# Mutational trials of a minibinder against a Leptospira MarR-family regulator

## Target and site

The target is a transcriptional regulator of the MarR family from Leptospira, a family of DNA-binding proteins.

Target sequence: MSPRMVIYLISRIRDEFHKHLNQELKEKNLSPLTTSHADILFALVKKNKAQMQDIAKMINRDKSTLTALVDKLEVLGLVARTKDSEDQRIIHLELTPKADSVRPVLLGISRSLLGNLYRGFTENEKKELVRLLMKLYQNQNPESVTVDLLQ

The binder is a 74-residue minibinder built mostly from helices.

Starting binder sequence: QLPLPGFFFFLLFEDMTPEELEKLVAAAEEKLAAKEEEEEEDDDDDDDDEDERAYLRMILRFGRQYLKFLNSDQ

Here is the predicted structure of the unmutated complex.
Amino acid sequence: MSPRMVIYLISRIRDEFHKHLNQELKEKNLSPLTTSHADILFALVKKNKAQMQDIAKMINRDKSTLTALVDKLEVLGLVARTKDSEDQRIIHLELTPKADSVRPVLLGISRSLLGNLYRGFTENEKKELVRLLMKLYQNQNPESVTVDLLQ
Amino acid sequence: QLPLPGFFFFLLFEDMTPEELEKLVAAAEEKLAAKEEEEEEDDDDDDDDEDERAYLRMILRFGRQYLKFLNSDQ
């Protein structure tokens, strides 16, 4: 019975993780943002400025969906669109100075979510869990492990 | 596909600068290449060695993907 629970547990853990992320956004006064908006901000934390097409690829969203998300972020003053200096058809998205105040909040949310996830775990238990999950993942995606690493 | 990929990559490499990530990826490439050379000379793989190879492959896959994004034209 316990091994047959694996898909249910994975699904429940994922759903609870998203729920907690959304709750953290509310508690930190970021409630106008959905998890999808936060995903864009997380993508830009280390880079600050990127082409819209690169962001769309990274977060696995089509252009129309990304545009709608970016519209909201721009209204909130967290991002700005600019045209590329060499090709005006290319649009860049950049974090604004206002987003600097949000950056430490996002870092805190990240740490809180992981801390709650692993409460009561030893370091060995964390490593073993990830190893076993990678084994399950690889059974579903044998090509990705070999091909991705060789390219 | 990864759920919330921006958040995933941020979590995975949270405390690293792009330069530190480049060093991590380069070190993983070097270690994996060295293990392939050892494998040719020694045909026995144990579970600990396979676990390390799986970890290095994970670092290369996600680290290269994230660096490609971080180093894209601005």
């Amino acid at each position: 019975m316990s091994p047959r629970m694996v898909i249910y547990l994975i699904s429940r853990i994922r759903d609870e993780f998203h729920k907690h992320l959304n709750q953290e956004l509310k508690e930190k006064n970021l409630s106008p943002l959905t998890t999808s908006h936060a995903d864009i901000l997380f993508a830009l934390v280390k880079k600050n400025k990127a082409q819209m097409q690169d962001i769309a690829k990274m977060i696995n969203r089509d252009k129309s969906t990304l545009t709608a998300l970016v519209d909201k972020l721009e209204v909130l003053g967290l991002v700005a669109r600019t045209k590329d200096s060499e090709d005006q058809r290319i649009i860049h998205l950049e974090l604004t100075p206002k987003a600097d105040s949000v950056r430490p909040v996002l870092l805190g949310i990240s740490r809180s979510l992981l801390g709650n996830l692993y409460r009561g775990f030893t370091e060995n238990e964390k490593k073993e869990l990830v190893r076993l999950l990678m084994k399950l993942y690889q059974n579903q995606n044998p090509e990705s492990v070999t091909v991705d690493l060789l390219q | 596909q990864l759920p919330l990929p921006g958040f995933f990559f941020f979590l995975l490499f949270e405390d690293m600068t792009p330069e530190e990530l480049e060093k991590l990826v380069a070190a993983a490439e070097e270690k994996l290449a060295a293990k392939e050379e050892e494998e040719e000379e020694d045909d026995d793989d144990d579970d600990d060695d396979e676990d390390e190879r799986a970890y290095l492959r994970m670092i290369l896959r996600f680290g290269r993907q994230y660096l490609k994004f971080l180093n894209s034209d601005q």

Every structure and every effect below is computed by a structural model; they are plausible but have not been measured.

The site is largely helical. Target residues F17, L21, F42, V45, L107, L113 and L114 form a greasy surface that receives the binder's first helix. Target residues K46, K47, A50, D54, I55 and M58 form a second, more mixed patch, met by the end of the binder's third helix. Charged target residues such as R111 and R131 lie around these areas. In each trial, mutations are made on the template, meaning the best design so far.

## Trial 1: G to K at position 6, M to Y at position 58, F to K at position 69

The template is the starting design. G6, early in helix 1, makes a backbone hydrogen bond to target D39. M58, in helix 3, only grazes target M134. F69, near the end of helix 3, packs against target A43, K47, A50, D54, I55 and M58.

For this triple variant, predicted affinity is greatly decreased relative to the template, which is retained. The model gives no reliable bound structure, so new contacts cannot be described. One likely factor is K69, which puts a positive charge where an aromatic ring was packed, close to target K47.

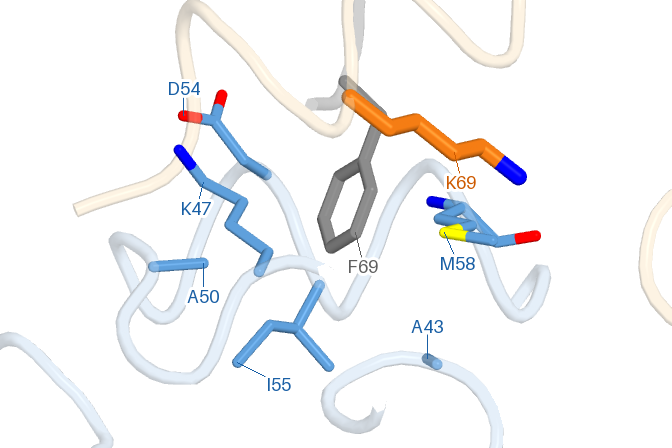
Close-up of F to K at position 69, old side chain gray, new one orange and target residues A43, K47, A50, D54, I55 and M58 blue, with the variant laid onto the earlier design's pose. The close-ups each come from a single predicted structure, whose polar contacts are dashed; some don't hold up in repeat predictions, and the text doesn't count them.

## Trial 2: G to R at position 6, F to Y at position 7, E to Q at position 14

G6 again offers its backbone hydrogen bond to target D39. F7 makes a similar bond to D39 and packs on target F17, L21, F42, S110 and L113. E14, in the loop after helix 1, has a backbone hydrogen bond to target K46 and a salt bridge with target R111.

The calculations indicate that this combination disfavors complex formation, and the template stands. The variant's placement is too uncertain to read contacts from. Q14 is neutral, so it cannot keep the salt bridge with R111; this may contribute, but the three mutations are not separated.

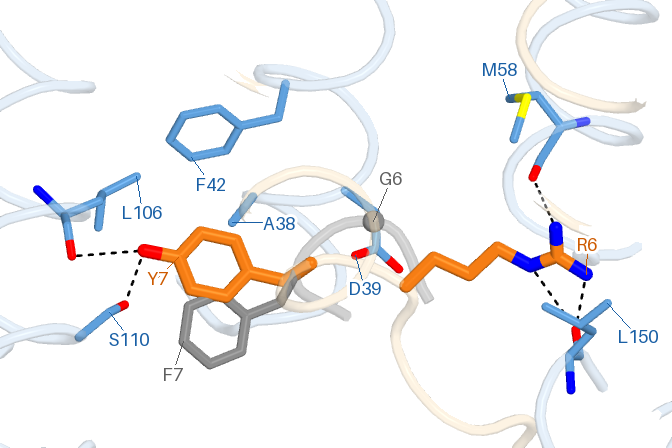
Close-up of F to Y at position 7 and G to R at position 6, with target residues A38, D39, F42, M58, L106, S110 and L150.

## Trial 3: L to G at position 2, M to K at position 16

L2, in the leading loop, has no steady contact with the target. M16, in the loop after helix 1, makes a backbone hydrogen bond to target K46.

With both changes made to the binder, the predicted outcome for binding is an improvement, and the pair enters the template. G2 now makes a backbone hydrogen bond to target H18, while K16 keeps the bond to K46. F7 loses its packing on target L21 and L113, and binder K68 comes near the like-charged K57 of the target. Glycine's lack of a side chain may let the loop sit closer, though the share of each mutation is unknown.

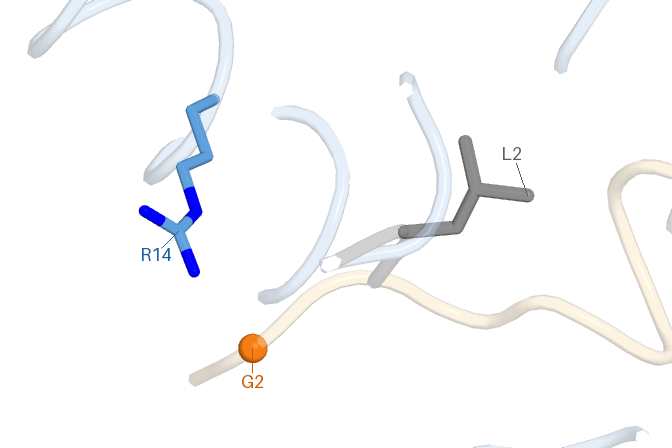
Close-up of L to G at position 2 beside target residue R14, with the old binder laid onto the new pose.

## Trial 4: F to Y at position 8, K to M at position 16

F8, in helix 1, packs on target L150. K16 holds its backbone hydrogen bond to target K46.

This pair is likely a setback by the model's estimate, and neither mutation is kept. Y8 forms a hydrogen bond to target H18, but G2 loses its own bond to that residue. M16 preserves the backbone bond to K46, and M58 gains packing on target Y137. The exchange of one H18 bond for another may explain why Y8 brings no visible net gain here; the contacts do not account for the decline itself.

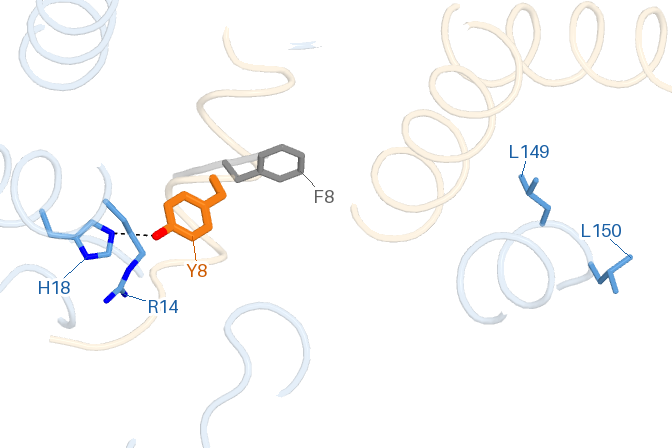
Close-up of F to Y at position 8, with target residues R14, H18, L149 and L150.

## Trial 5: L to Y at position 21, D to A at position 51

L21, in helix 2, has no steady target contact. D51, in helix 3, packs on target R131 and forms a salt bridge with it, although target E128 is a like-charged neighbor.

For this double variant, predicted affinity falls sharply relative to the template, which remains in place. No dependable bound pose is available. A51 has no charge to pair with R131, a plausible part of the loss, but the role of Y21 remains open.

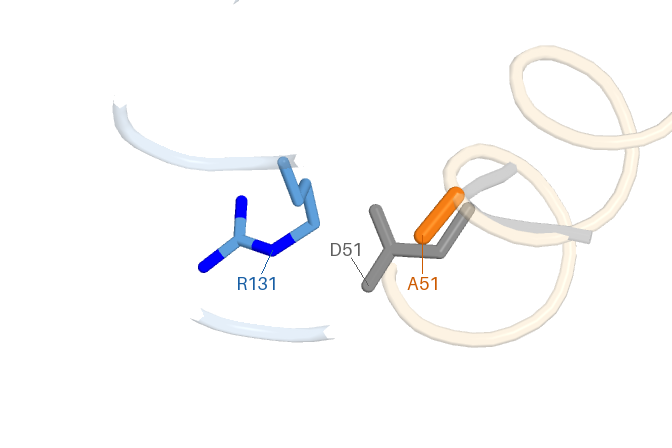
Close-up of D to A at position 51 beside target residue R131, with the variant laid onto the earlier design's pose.

## Trial 6: F to L at position 7, E to R at position 50

F7 packs on target F17, F42 and S110 and keeps its backbone hydrogen bond to D39. E50, in helix 3, has no steady target contact.

The calculations indicate that the two mutations together favor complex formation, and both are carried forward. L7 retains F17, F42 and the D39 bond but gives up S110. R50 still makes no steady contact, and K68 moves out of range of target K57. Leucine may suit this greasy spot by staying hydrophobic at a smaller size, yet the contacts alone do not explain the gain.

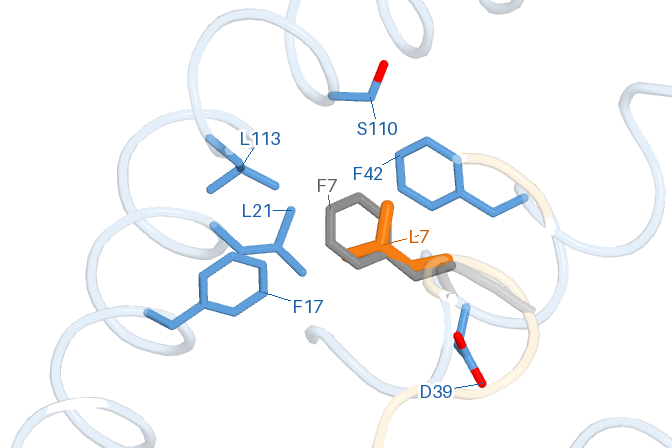
Close-up of F to L at position 7, with target residues F17, L21, D39, F42, S110 and L113.

## Trial 7: P to A at position 5, D to F at position 51

P5, at the start of helix 1, packs on target I59 and L150. D51 packs on target R131 and holds the salt bridge.

With these changes made to the binder, the predicted outcome for binding is a decline, so the template is unchanged. A5 keeps I59 and adds a backbone hydrogen bond to D39, but loses L150; F9 and F62 lose L150 too. F51 packs on R131 and M134, and L4 reaches target L21. The uncharged F51 cannot replace the salt bridge, which may outweigh its added packing.

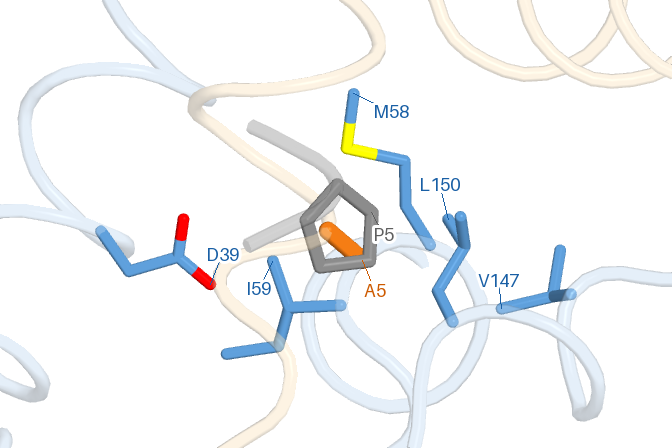
Close-up of P to A at position 5, with target residues D39, M58, I59, V147 and L150.

## Trial 8: P to G at position 3, F to Y at position 8, Q to L at position 74

P3, in the leading loop, packs on target L150 and Q151. F8 packs on L150. Q74, the last residue, lies only loosely against target K47.

This triple mutation is likely an improvement, according to the model, and all three changes join the template. Y8 forms a hydrogen bond to target H18, and L74 packs on target K49. G3 has only light contact with target R14, H18, D39 and R61, while neighboring G2 makes a backbone hydrogen bond to R14. Elsewhere, D73 gains a backbone bond to target Q51, and L11 takes up packing on F17 as L7 gives it up. The added polar contacts may outweigh the lost packing on L150, but no single mutation can be credited.

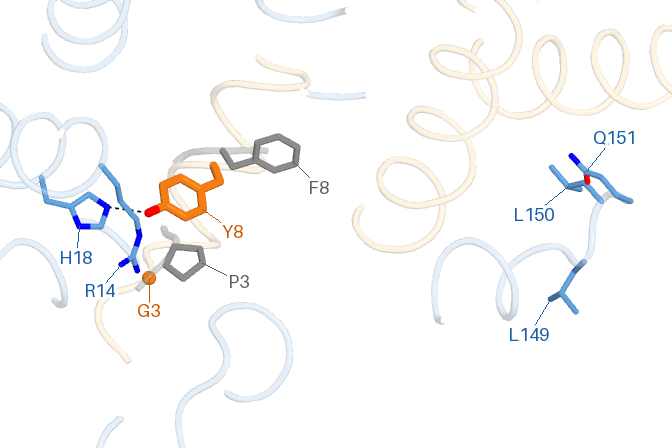
Close-up of P to G at position 3 and F to Y at position 8, with target residues R14, H18, L149, L150 and Q151.

## Trial 9: L to N at position 4, D to E at position 47, N to K at position 71

L4, in the leading loop, packs on target H18, T35 and D39. D47, in helix 3, has no steady contact, and N71 merely skims target K47.

For this variant, predicted affinity is decreased relative to the template, which is kept. N4 makes a side-chain hydrogen bond to the backbone of T35 but packs only on D39. E47 forms salt bridges with target R131 and K135, K71 remains marginal, and L11 loses F17. The polar N4 gives up hydrophobic packing, and the new charge pairs do not appear to compensate.

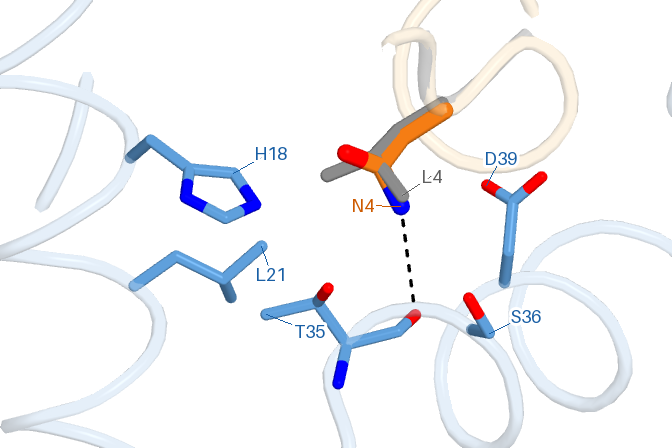
Close-up of L to N at position 4, with target residues H18, L21, T35, S36 and D39.

## Trial 10: A to L at position 54, M to L at position 58

A54, in helix 3, packs on target Q138. M58, one turn further along, scarcely meets target M134.

The calculations indicate that this pair is neutral toward complex formation, so the template is not replaced. L54 packs on M134 as well as Q138, and L58 packs on M134 and Y137. The larger side chains add contact without a predicted benefit, and the contacts do not say why.

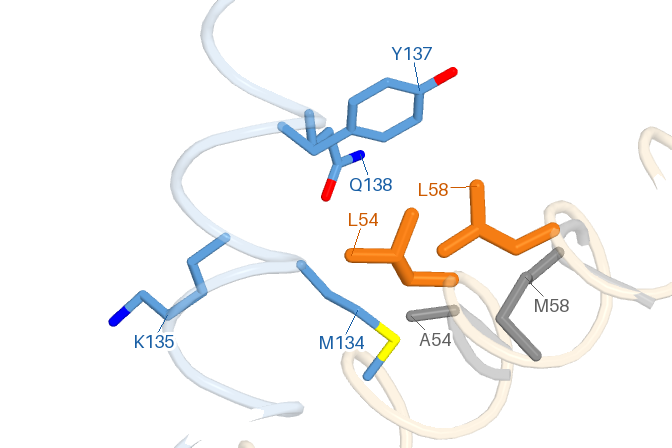
Close-up of A to L at position 54 and M to L at position 58, with target residues M134, K135, Y137 and Q138.

## Trial 11: G to L at position 2, Y to Q at position 66, S to F at position 72

G2 makes its backbone hydrogen bond to target R14. Y66, in helix 3, packs on target K46 and M58. S72, in the closing loop, has a backbone hydrogen bond to target K47 and another hydrogen bond to target D54.

With all three changes made to the binder, the predicted outcome for binding is a steep decline, and none is adopted. The bound arrangement cannot be assigned with confidence. F72 lacks the polar group needed to replace a side-chain bond to D54, and Q66 lacks an aromatic ring; either may matter.

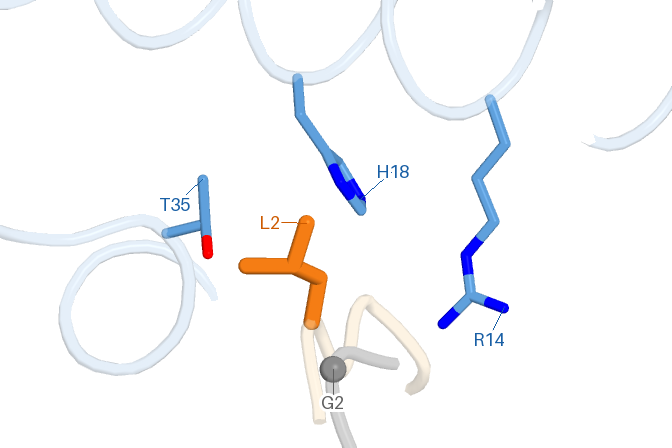
Close-up of G to L at position 2, with target residues R14, H18 and T35.

## Trial 12: L to Y at position 7, A to R at position 54

L7 packs on target F42 and makes its backbone hydrogen bond to D39. A54 packs on target Q138.

This pair is likely a severe setback in the model, leaving the template as it was. Y7 keeps both interactions, adds packing on F17 and S110, and hydrogen-bonds to S110. R54 packs on M134, K135 and Q138, but its charge matches that of nearby K135. G2 loses R14, Y8 loses H18, and F10 loses its packing on S110. Repulsion between R54 and K135 may contribute, alongside these losses in helix 1 and its leading loop.

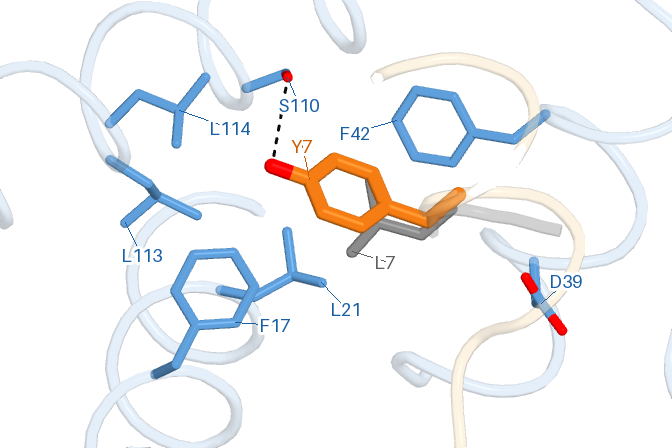
Close-up of L to Y at position 7, with target residues F17, L21, D39, F42, S110, L113 and L114.

## Trial 13: L to R at position 4, L to Y at position 7

L4 packs on target H18, T35 and D39. L7 has its F42 packing and backbone bond to D39.

For this variant, predicted affinity is strongly decreased relative to the template, which persists. R4 loses the packing of L4 and sits near target R61, which carries the same charge. Y7 keeps the D39 bond, packs on D39 and F42, and hydrogen-bonds to S110. F69 gains A43, but the backbone bonds from G2 to R14 and from G6 to D39 disappear, as does L11's packing on L114. Charge repulsion at position 4 is a reasonable partial explanation.

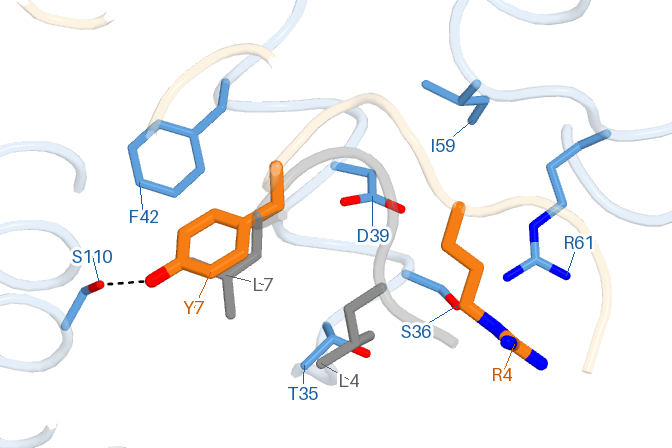
Close-up of L to Y at position 7 and L to R at position 4, with target residues T35, S36, D39, F42, I59, R61 and S110.

## Trial 14: D to E at position 15, D to E at position 47

Neither D15, in the loop after helix 1, nor D47, in helix 3, has a steady target contact in the template.

The calculations indicate that the two mutations strongly disfavor complex formation, and the template holds. E15 packs on target L107 and forms a salt bridge with R111, while E14 loses its own salt bridge with R111. E47 pairs with R131. One acidic residue seems to displace another at R111, but that exchange does not explain so large a drop.

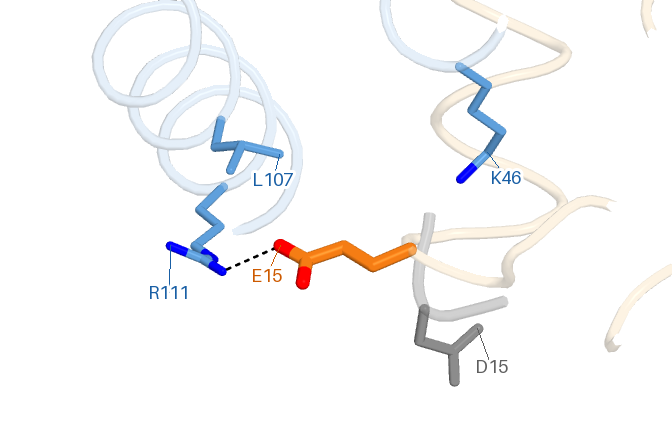
Close-up of D to E at position 15, with target residues K46, L107 and R111.

## Trial 15: A to M at position 54, F to K at position 69

A54 packs on target Q138. F69 packs on target K47, A50, D54, I55 and M58.

With these changes made to the binder, the predicted outcome for binding is a marked decline, and neither is retained. The model does not settle on a trustworthy pose. As in the first trial, K69 replaces an aromatic ring with a charge near K47, a likely contributor, though M54 changes at the same time.

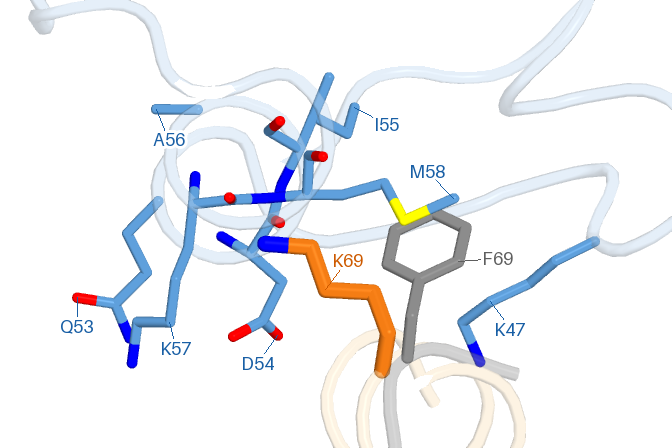
Close-up of F to K at position 69, with target residues K47, Q53, D54, I55, A56, K57 and M58 and the variant laid onto the earlier design's pose.

## Trial 16: L to R at position 11, A to Q at position 54

L11, in helix 1, packs on target F17, S110 and L114. A54 has its contact with target Q138.

This pair is likely a major setback by prediction, and the template is again retained. No bound pose is clear enough to interpret. R11 would place a charge against the hydrophobic F17 and L114, which probably costs binding, but the effect of Q54 is not isolated.

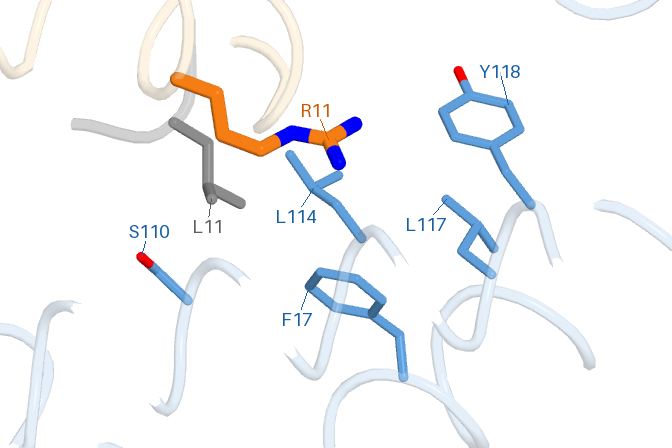
Close-up of L to R at position 11, with target residues F17, S110, L114, L117 and Y118 and the variant laid onto the earlier design's pose.

## Best design

The best design is the template set in trial 8. It differs from the start by G2, G3, L7, Y8, K16, R50 and L74, and its predicted affinity is far higher than that of the starting design.

Final binder sequence: QGGLPGLYFFLLFEDKTPEELEKLVAAAEEKLAAKEEEEEEDDDDDDDDRDERAYLRMILRFGRQYLKFLNSDL

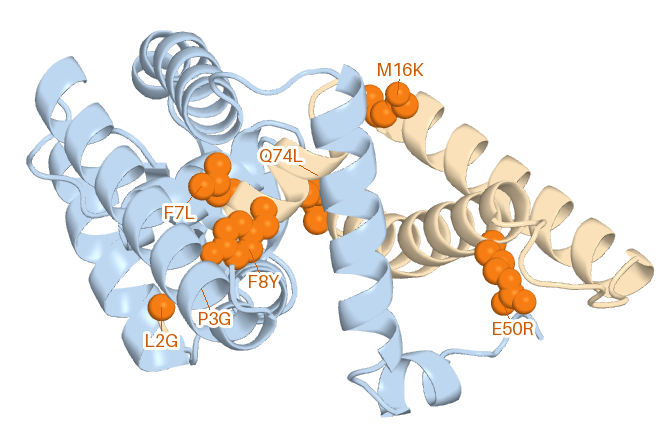
The whole final complex, with the target pale blue, the binder pale orange and the side chains that differ from the start shown as orange spheres.

## What this target wants from a binder

The predictions favor a hydrophobic first helix. L7, F10 and L11 face target residues that include F17, F42, V45, L107 and L114. At position 7, leucine appears in a winning pair, whereas tyrosine appears only in losing combinations, even when it gains a hydrogen bond to S110. Arginine at position 11 is best avoided. Just before the helix, position 4 favors a hydrophobic side chain: asparagine and, more severely, arginine accompany losses there.

The leading loop seems to favor small residues, with G2 offering its backbone to R14. Y8 can hydrogen-bond to H18, but its value depends on context, since it appears in both a losing and a winning combination.

Acidic side chains suit the basic parts of the site. E14 pairs with R111, and D51 lies against R131; replacing D51 with alanine or phenylalanine accompanies losses. More acid is not automatically better, because glutamate at position 47 gains salt bridges in two losing combinations.

At the end of helix 3, the predictions favor aromatic F69 and Y66 over K47, A50, I55 and M58, followed by a small polar S72 near D54 and a hydrophobic L74 on K49. Lysine at position 69 fares badly in both of its trials. Position 54 shows no benefit from enlargement: leucine is neutral alongside a second change, and methionine, arginine and glutamine occur only in losing pairs. Since nearly every lesson comes from combined mutations, each is best treated as a hypothesis to test one residue at a time.